Mutating a minibinder against CG30392

The target is CG30392, from Endopterygota, and the sequence shown may be one domain of it: MSSDPVATNECFDIEKLAAFYDNALVEDDDVRIDDYLESYEEVMKFFLLMGSVFKFVSSDVRTKMNILYEFRKHDQVEEQKHFDTIKTMLLYEKGAGLLVQKGYVSGSRTLLRLHRGLGI

The starting design is a minibinder of 92 residues: MRRRILFEFSFRNRKTGNTYEVELYETDDRVVLEIFENDDELIFRFEKDASAAAVLALREIVNALFEVAAENGGSKGYRYDESAEELLEPLQ

Co-folded model of the target and the binder:
């Protein structure tokens, strides 16, 4: 009989999420894509708490996360670092003409839609 | 209790007609997220001891919610943020 009514390993951990954002605030605006995705896995746990009204939120966020996960997988398979960090990804896509390219889903534009914060 | 609004927005689910008001606010010792359905039915509340870390984390969560609700909520949405120095978007 060892279960805690609050499932600590699978529950939303605000301190974990805050530590990510606090660290990002002191860095020069660059973040590893894997770390960014990990922070969003924690955000997804919070969205589950909000219930079914907001299922469309969870669905949309997961779709965008999966786009970034696939780019990371491709980097690993091809032994490339195009999508290692936010800045690396932007520089690669900009330099390769991929930010606005028919048939290509840009990682930089996907991330902007996840974390824009501004309606400019 | 005295409240300082950190983030606030409303949106409507066009398919159901339901409206939602999202408020993130801070008191002296708590940070609170509340969501109301159809003007005054509280459907979600989360609160935590106020700290810079908790405020930052919840602000980012609410921002992520705002962006998705505005983009993909099946209805027109807007962002309203009284306590930020950032752009306000009008309701369509």
């Amino acid at each position: 009989m060892s279960s805690d009514p609050v499932a600590t390993n699978e529950c939303f951990d605000i301190e974990k999420l805050a530590a990510f954002y606090d660290n990002a605030l002191v860095e020069d605006d660059d973040v590893r894509i894997d770390d960014y995705l990990e922070s969003y896995e924690e955000v997804m746990k919070f969205f589950l708490l909000m219930g079914s009204v907001f299922k469309f939120v969870s669905s949309d966020v997961r779709t965008k996360m999966n786009i970034l996960y696939e780019f990371r997988k491709h980097d690993q398979v091809e032994e490339q670092k195009h999508f290692d960090t936010i800045k690396t990804m932007l520089l690669y896509e900009k330099g390769a003409g991929l930010l606005v390219q028919k048939g290509y889903v840009s990682g930089s534009r996907t991330l902007l839609r996840l974390h824009r914060g501004l309606g400019i | 209790m005295r409240r300082r609004i950190l983030f606030e927005f409303s949106f409507r689910n066009r398919k159901t007609g339901n409206t939602y008001e999202v408020e993130l606010y801070e008191t002296d010792d708590r940070v609170v997220l509340e969501i109301f359905e159809n003007d005054d039915e509280l459907i979600f509340r989360f609160e935590k001891d106020a700290s810079a870390a908790a405020v930052l984390a919840l602000r980012e969560i609410v921002n992520a919610l705002f962006e998705v609700a505005a983009e993909n909520g099946g209805s027109k949405g807007y962002r309203y943020d009284e306590s930020a120095e950032e752009l306000l978007e009008p309701l369509q």

All structures and binding effects described here are model predictions, and experiments might show otherwise.

The first step mutates binder Leu87 to Ile and Glu89 to Arg, neither of which has a steady contact with the target. Affinity is expected to stay about the same. The new residues also stay clear of the target, which probably explains why even a charge reversal matters little. The parent sequence, meaning the best design so far, remains the starting one.

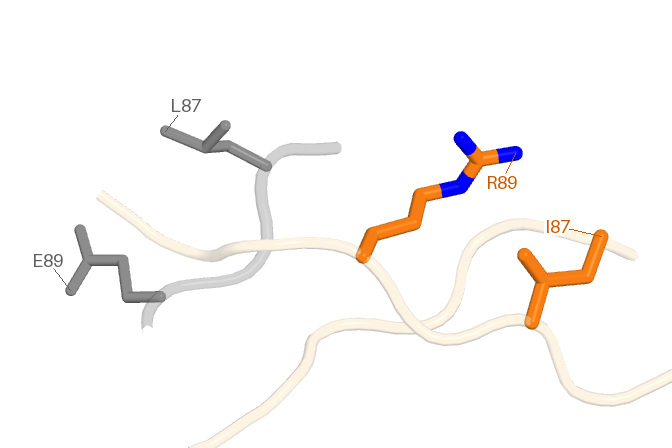
Leu87 to Ile and Glu89 to Arg, with old side chains in gray and new ones in orange; target residues, blue in close-ups, are too distant to appear here. In every panel, a dashed line is a polar contact in that particular model; some don't hold up in repeat predictions, and the text doesn't count them.

Next come Lys48 to Trp, beside target Ile14, and Val68 to Ile, in the binder's first helix against target Phe56, Val57 and Asp60. No real change in affinity is expected, and neither is kept. Trp48 still meets Ile14, while Ile68 also reaches target Val61. Both sites appear to accept extra bulk without needing it.

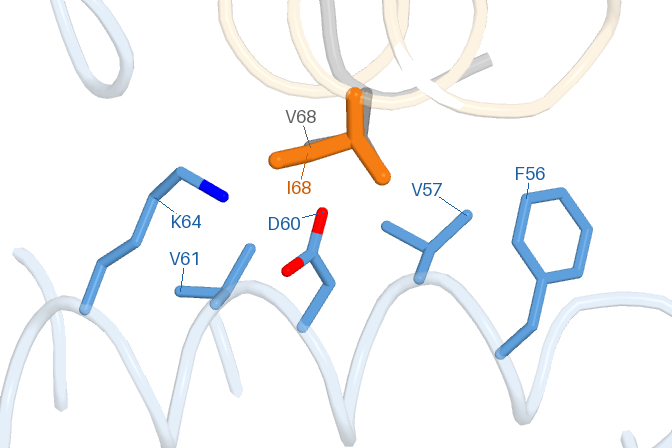
Val68 to Ile, with target Phe56, Val57, Asp60, Val61 and Lys64.

On the binder's fourth strand, Phe46 to Ile is combined with Lys48 to Arg. The old ring rests on target Phe12 and the target's own Phe46, and the lysine on Ile14. The pair is expected to reduce affinity greatly and is discarded. No reliable binding arrangement emerges. Since position 48 has tolerated tryptophan, the likelier cause is the loss of a ring that nests among target aromatics, though neither mutation is tested alone.

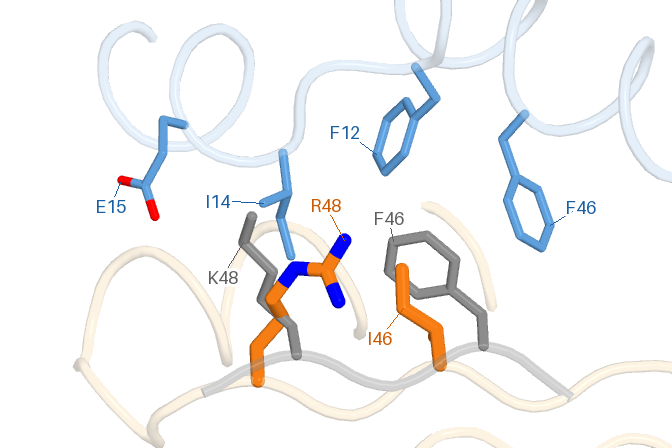
Phe46 to Ile and Lys48 to Arg, with target Phe12, Ile14, Glu15 and Phe46.

The fourth step changes Glu60 to Ile and Ala64 to Val in the first helix. Glu60 lies against target Tyr21 and hydrogen-bonds to His115, while Ala64 only grazes target Tyr40 and Phe47. This step is expected to enhance affinity, and both mutations enter the parent sequence. Ile60 gives up the hydrogen bond but sits among target Leu17, Tyr21 and Leu118, and Val64 now presses on Tyr40 and Phe47. Branched hydrocarbon side chains probably fill this nonpolar surface better than an acid and a methyl group do, although the credit cannot be divided.

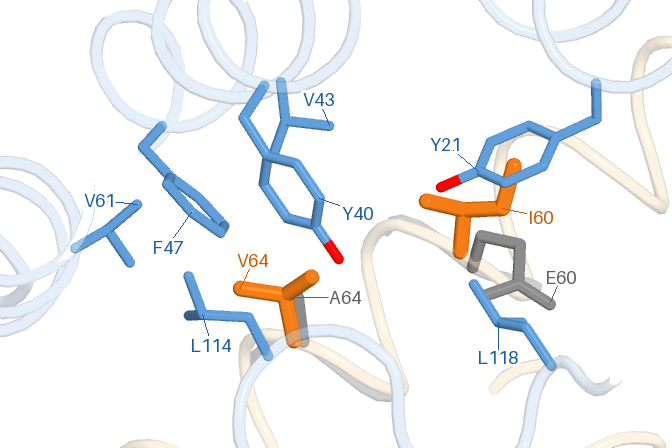
Glu60 to Ile and Ala64 to Val, with target Tyr21, Tyr40, Phe47 and Leu118.

Ala54 to Trp, Glu67 to Gln, Tyr78 to Glu and Glu86 to Asp follow together. Ala54 skims target Ile14, Glu67 lies along target Arg113, and the other two have no regular contact. A large reduction in affinity is expected, so the parent sequence stands. Trp54 meets target Phe12 and Ile14, Gln67 moves to Arg116, and the binder shifts, parting its Phe46 from target Phe12. The bulky indole may push the binder out of its seat.

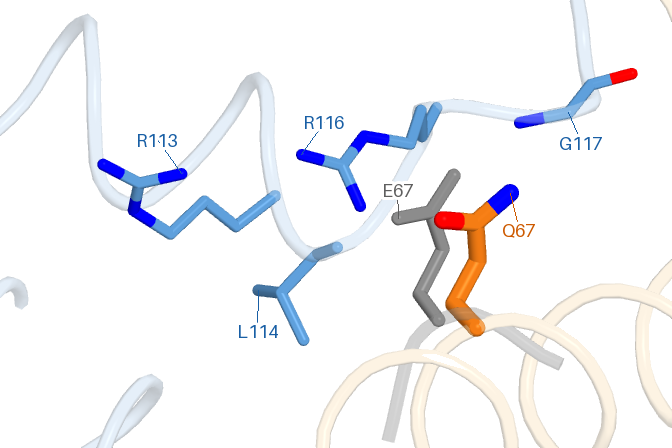
Glu67 to Gln, with target Arg113, Leu114, Arg116 and Gly117.

The sixth step pairs Phe66 to Leu, at a site with no lasting target contact, with Glu67 to Met, beside target Arg113. It is expected to reduce affinity and is dropped. Met67 touches both Arg113 and Leu114 of the target, while Leu66 stays out of contact. The contacts do not explain the loss; perhaps Phe66 supports the binder's own fold.

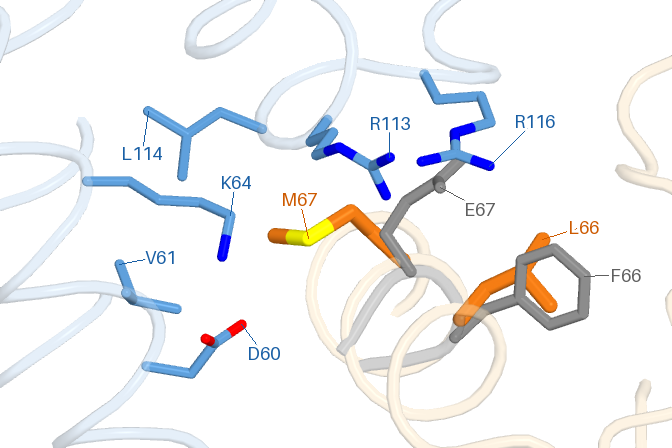
Phe66 to Leu and Glu67 to Met, with target Arg113, Leu114 and Arg116.

Val64 to Leu, Phe66 to Tyr, Glu67 to Ala and Tyr80 to His are then made at once. Val64 rests on target Tyr40 and Phe47 and Glu67 on Arg113, while the two aromatics lack steady contacts. The combination is expected to reduce affinity and is not retained. Leu64 extends to target Leu114, Tyr66 meets Gly117 and Ala67 meets Arg116, but binder Tyr20 leaves target Phe54. Added contact along the helix may come at the cost of fit along the sheet.

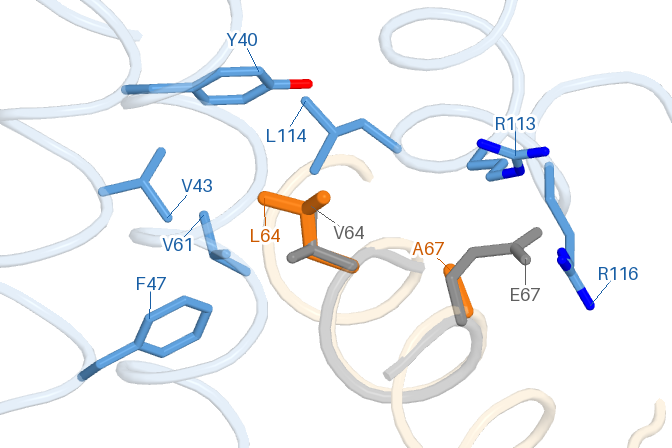
Val64 to Leu and Glu67 to Ala, with target Tyr40, Phe47, Arg113, Leu114 and Arg116.

The eighth step comprises Leu56 to Lys, Ala57 to Val, Leu65 to Ile and Tyr78 to Ile. Leu56 touches target Ala18, Ala57 touches Ile14 and Leu17, Leu65 touches Met50 and Val57, and Tyr78 has no steady partner. Affinity is expected to hold level, leaving the parent sequence in place. Lys56 forms a salt bridge with target Asp22, and Val57 and Ile65 of the binder broaden their contacts. However, the binder shifts and its Tyr20 and Ile43 lose target Phe54, so gains and losses plausibly cancel.

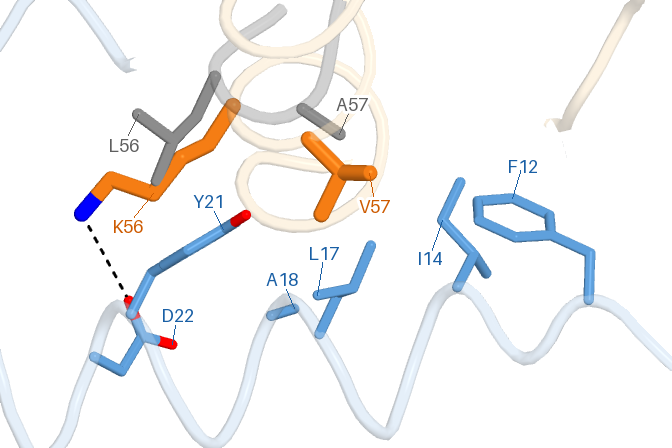
Leu56 to Lys and Ala57 to Val, with target Ile14, Leu17, Ala18, Tyr21 and Asp22.

Ile61 to Val and Leu65 to Phe come next. Ile61 sits among target Phe12, Leu17, Val43 and Phe46, and Leu65 against Met50 and Val57. The expected affinity is essentially unchanged, and neither is adopted. Binder Val61 trades target Leu17 for Phe47, and Phe65 adds target Phe54, while Ile60 loses Leu118. This hydrophobic surface seems to accommodate more than one arrangement of nonpolar side chains.

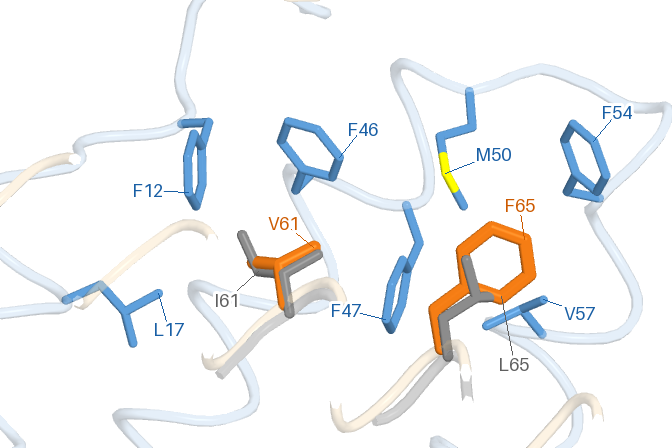
Ile61 to Val and Leu65 to Phe, with target Phe12, Leu17, Phe47, Met50 and Phe54.

The tenth step introduces Ile35 to Leu, Leu56 to Ser, Ile60 to Val and Asn63 to Phe. Ile35 contacts target Phe54, Leu56 contacts Ala18, Ile60 spans Leu17, Tyr21 and Leu118, and Asn63 brushes Leu114, Gly117 and Leu118. These are expected to reduce affinity and are set aside. Leu35 keeps its partner and Phe63 settles on target Gly117 and Leu118, but Ser56 loses contact and Val60 no longer reaches Leu17. The shorter side chains probably leave nonpolar target surface uncovered.

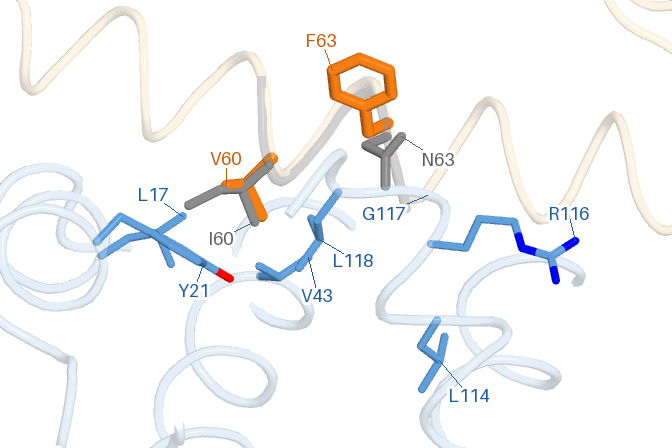
Ile60 to Val and Asn63 to Phe, with target Leu17, Tyr21, Gly117 and Leu118.

Phe44, which covers target Phe46, Leu49 and Met50, is then mutated to Leu, and Glu67, beside target Arg113, to Pro. Affinity is expected to be sharply reduced, and the parent sequence is retained. The model cannot place this binder with confidence. Either mutation could be responsible: leucine offers less surface than the ring, and proline, lacking an amide hydrogen, tends to break a helix.

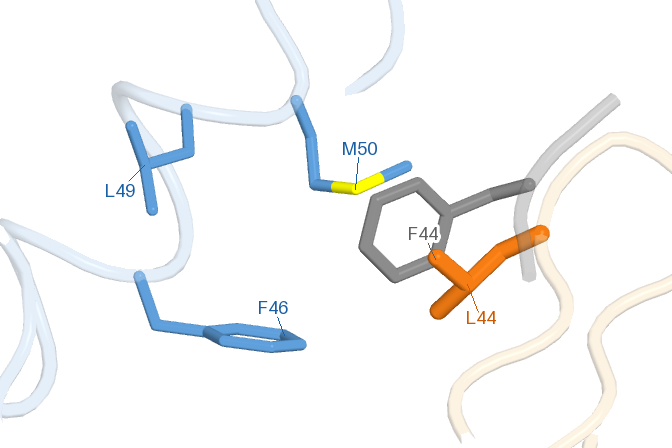
Phe44 to Leu, with target Phe46, Leu49 and Met50.

The twelfth step changes Glu67 to Asn, again beside target Arg113, and Arg79 to Glu, in a loop without steady contacts. It is expected to leave affinity much as it is and is not carried forward. Asn67 hydrogen-bonds to the target backbone at Leu114 and Arg116. A negative charge at 67 thus appears dispensable, perhaps because these bonds compensate.

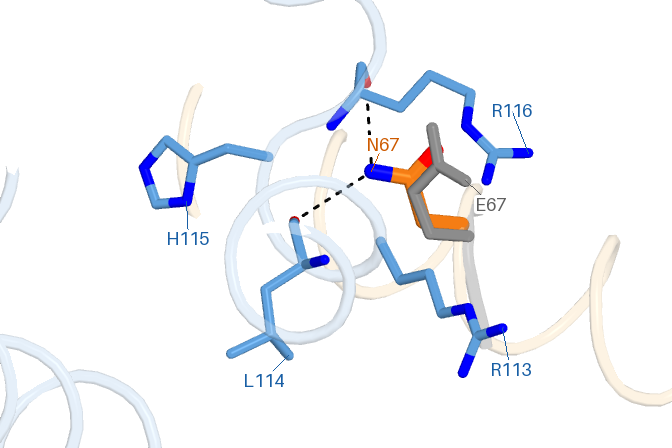
Glu67 to Asn, with target Arg113, Leu114, His115 and Arg116.

Next are Ile43 to Ala, Phe46 to Met, Leu58 to Phe and Tyr80 to Arg. Ile43 touches target Phe54, binder Phe46 touches target Phe12 and Phe46, Leu58 touches target Ile14 and Phe46, and Tyr80 has no regular partner. The set is expected to reduce affinity and is rejected. The binder shifts, Ala43 loses contact, Met46 keeps only target Phe46, and Phe58 keeps only Ile14. Thinner coverage of the target's phenylalanines is the likely cost.

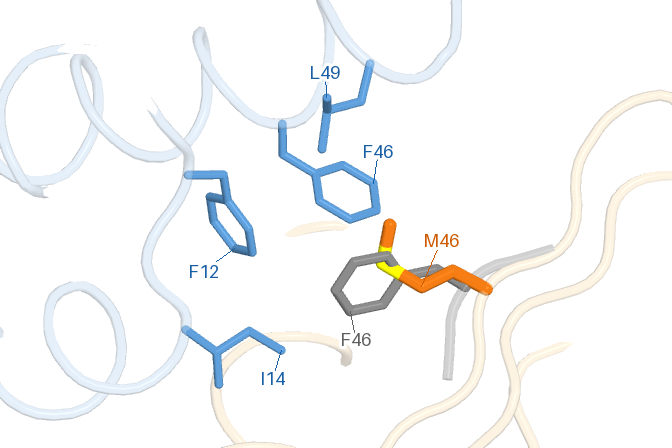
Phe46 to Met, with target Phe12, Ile14, Phe46 and Leu49.

The fourteenth step combines Leu58 to Ile, Ile61 to Val, Asn63 to Asp and Tyr78 to Phe. Leu58 and Ile61 line the patch around target Phe46, Asn63 lightly touches the region of target Gly117, and Tyr78 has no stable contact. Little change in affinity is expected, and the parent sequence stays. Ile58 withdraws from the target and Asp63 remains marginal, while Val61 again gains target Phe47 and Ala54 closes on Ile14. These adjustments may offset one another.

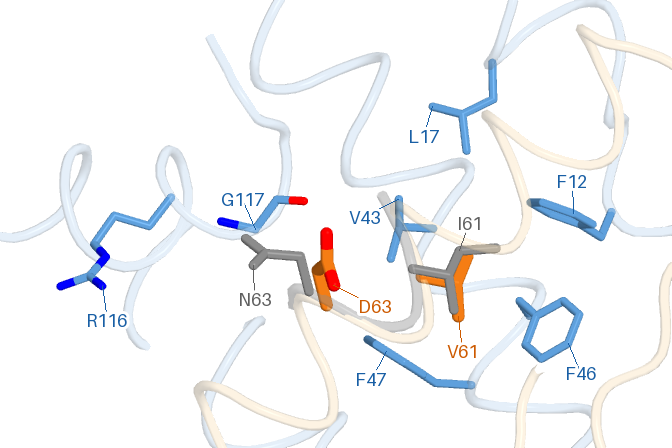
Ile61 to Val and Asn63 to Asp, with target Phe12, Leu17, Phe46, Phe47 and Gly117.

Asn13 to Ala, Phe46 to Tyr, Asn72 to Phe and Leu88 to Asp follow. Both asparagines graze target Phe56, with Asn72 also near Asp60; binder Phe46 rests on target Phe12 and Phe46, and Leu88 is out of contact. Expected affinity is comparable to that of the parent sequence, which is kept. Tyr46 preserves the aromatic contacts and adds target Leu49, and Phe72 lies against target Phe56 and Asp60. Both rings seem to fit, although Ala13 loses contact and Ile43 leaves target Phe54.

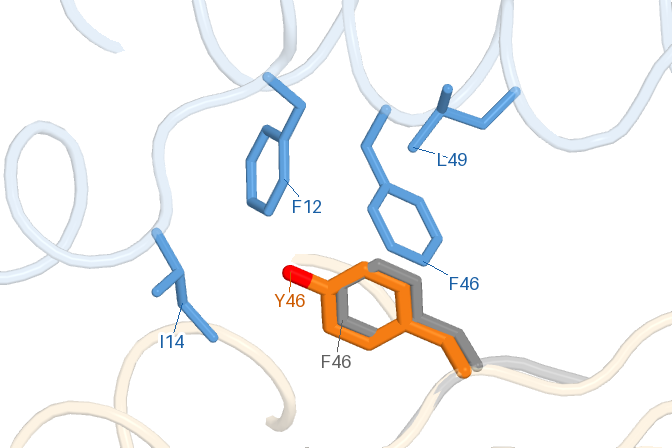
Phe46 to Tyr, with target Phe12, Ile14, Phe46 and Leu49.

The sixteenth step makes Arg59 to Lys, Leu65 to Tyr, Phe66 to Leu and Tyr78 to Phe. Only Leu65 has steady partners, target Met50 and Val57. This is expected to reduce affinity markedly, and nothing is kept. Tyr65 exchanges Met50 for target Phe54, and binder Phe11 loses target Phe56. Since phenylalanine was tolerated at 65, burying a hydroxyl may be costly, though Phe66 to Leu also featured in an earlier loss.

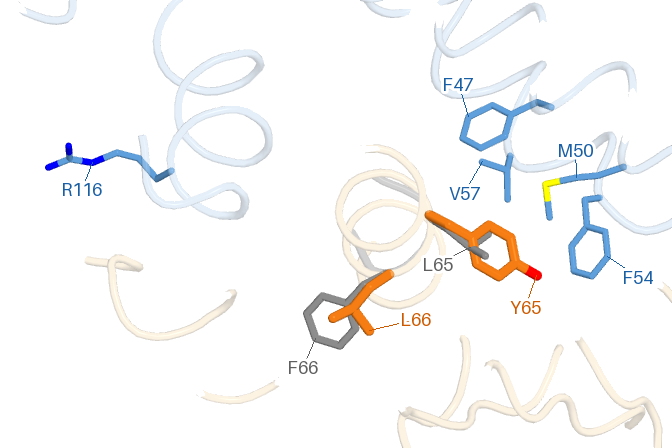
Leu65 to Tyr and Phe66 to Leu, with target Phe47, Met50, Phe54 and Val57.

Lys48 to Ile, against target Ile14, is then paired with Glu82 to Asp, which has no lasting contact. Affinity is expected to be unaffected, and the parent sequence carries on. Ile48 touches Ile14 as lysine and tryptophan do, suggesting that varied hydrocarbon surfaces suffice there.

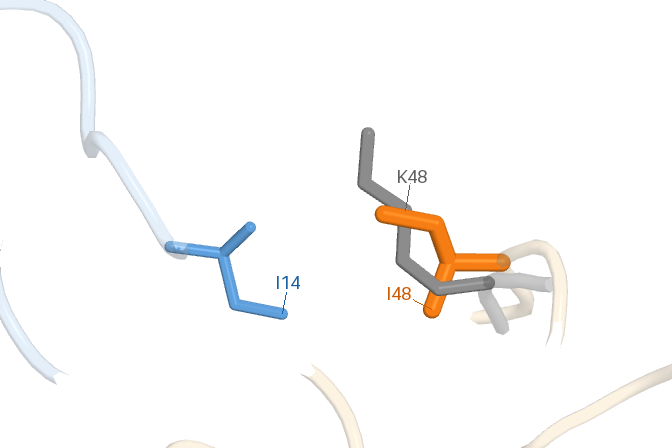
Lys48 to Ile, with target Ile14.

The eighteenth step mutates Glu71 to Leu and Glu82 to Ala. Glu71 forms a salt bridge with target Lys64 but lies near the like charge of Asp60, while Glu82 has no steady partner. No appreciable change in affinity is expected, and the pair is left behind. Leu71 only skims target Asp60, Lys64 and Arg113. Removing an attraction and a repulsion together may come out even.

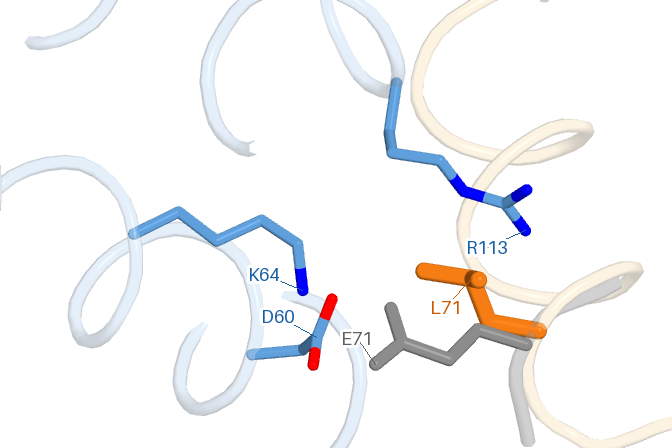
Glu71 to Leu, with target Asp60, Lys64 and Arg113.

Met1 to Ser is next joined with Phe46 to Tyr, Ile61 to Val and Asn72 to Phe. Met1 is out of contact, binder Phe46 and Ile61 both touch target Phe12 and Phe46, Ile61 also touches Leu17 and Val43, and Asn72 grazes target Phe56 and Asp60. The combination is expected to enhance affinity and becomes the parent sequence. Tyr46 adds target Ile14 and Leu49, Val61 trades Leu17 and Val43 for Phe47, Phe72 covers Phe56 and Asp60, and binder Ala54 closes on Ile14. All three interface mutations appeared in earlier neutral steps, so they may work jointly, with the smaller valine letting the rings settle; the different accompanying mutations could also matter.

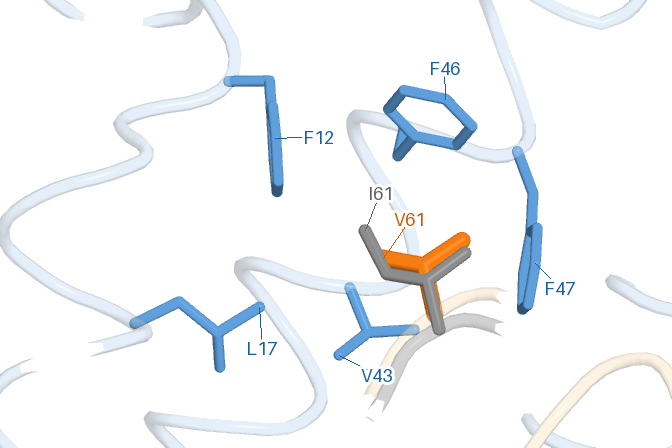
Ile61 to Val, with target Phe12, Leu17, Val43, Phe46 and Phe47.

This is the best design overall, with Ser1, Tyr46, Ile60, Val61, Val64 and Phe72 replacing the starting residues. Its interface is confidently modelled, and its predicted affinity is greatly enhanced over the start.

Its sequence is: SRRRILFEFSFRNRKTGNTYEVELYETDDRVVLEIFENDDELIFRYEKDASAAAVLALRIVVNVLFEVAAEFGGSKGYRYDESAEELLEPLQ

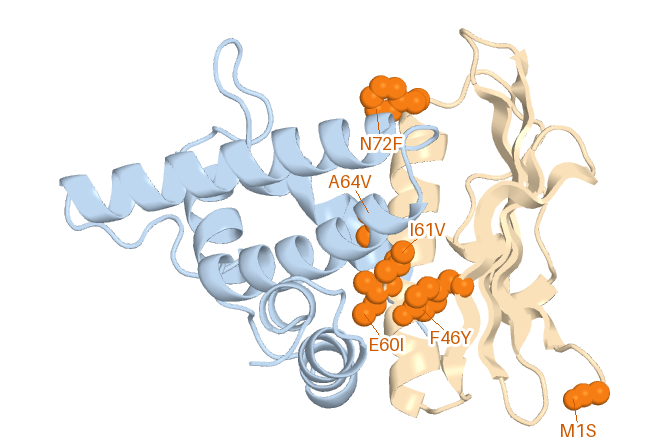
The whole final complex, with the target in pale blue, the binder in pale orange and the mutated side chains as orange spheres.

The predictions favor a binder that covers this target's aromatic-rich surface with well-fitted nonpolar side chains. On the sheet, they favor Phe at 44 and Phe or Tyr at 46, over target Phe12, Phe46, Leu49 and Met50, with Phe11, Tyr20, Ile35 and Ile43 around target Phe54. On the helix, they favor Ile at 60 against target Leu17, Tyr21 and Leu118, Val or Ile at 61, and Val at 64 against target Tyr40 and Phe47. Nonpolar residues suit 65 and 68, and Phe suits 72 beside target Phe56. Positions 48 and 71 are permissive, and salt bridges at the edge bring no clear predicted gain. Although tested only alongside other mutations, the changes to avoid are removing the rings at 44 or 46, replacing Phe66, trimming 56 and 60 together, and placing Trp at 54, Tyr at 65 or Pro within the helix.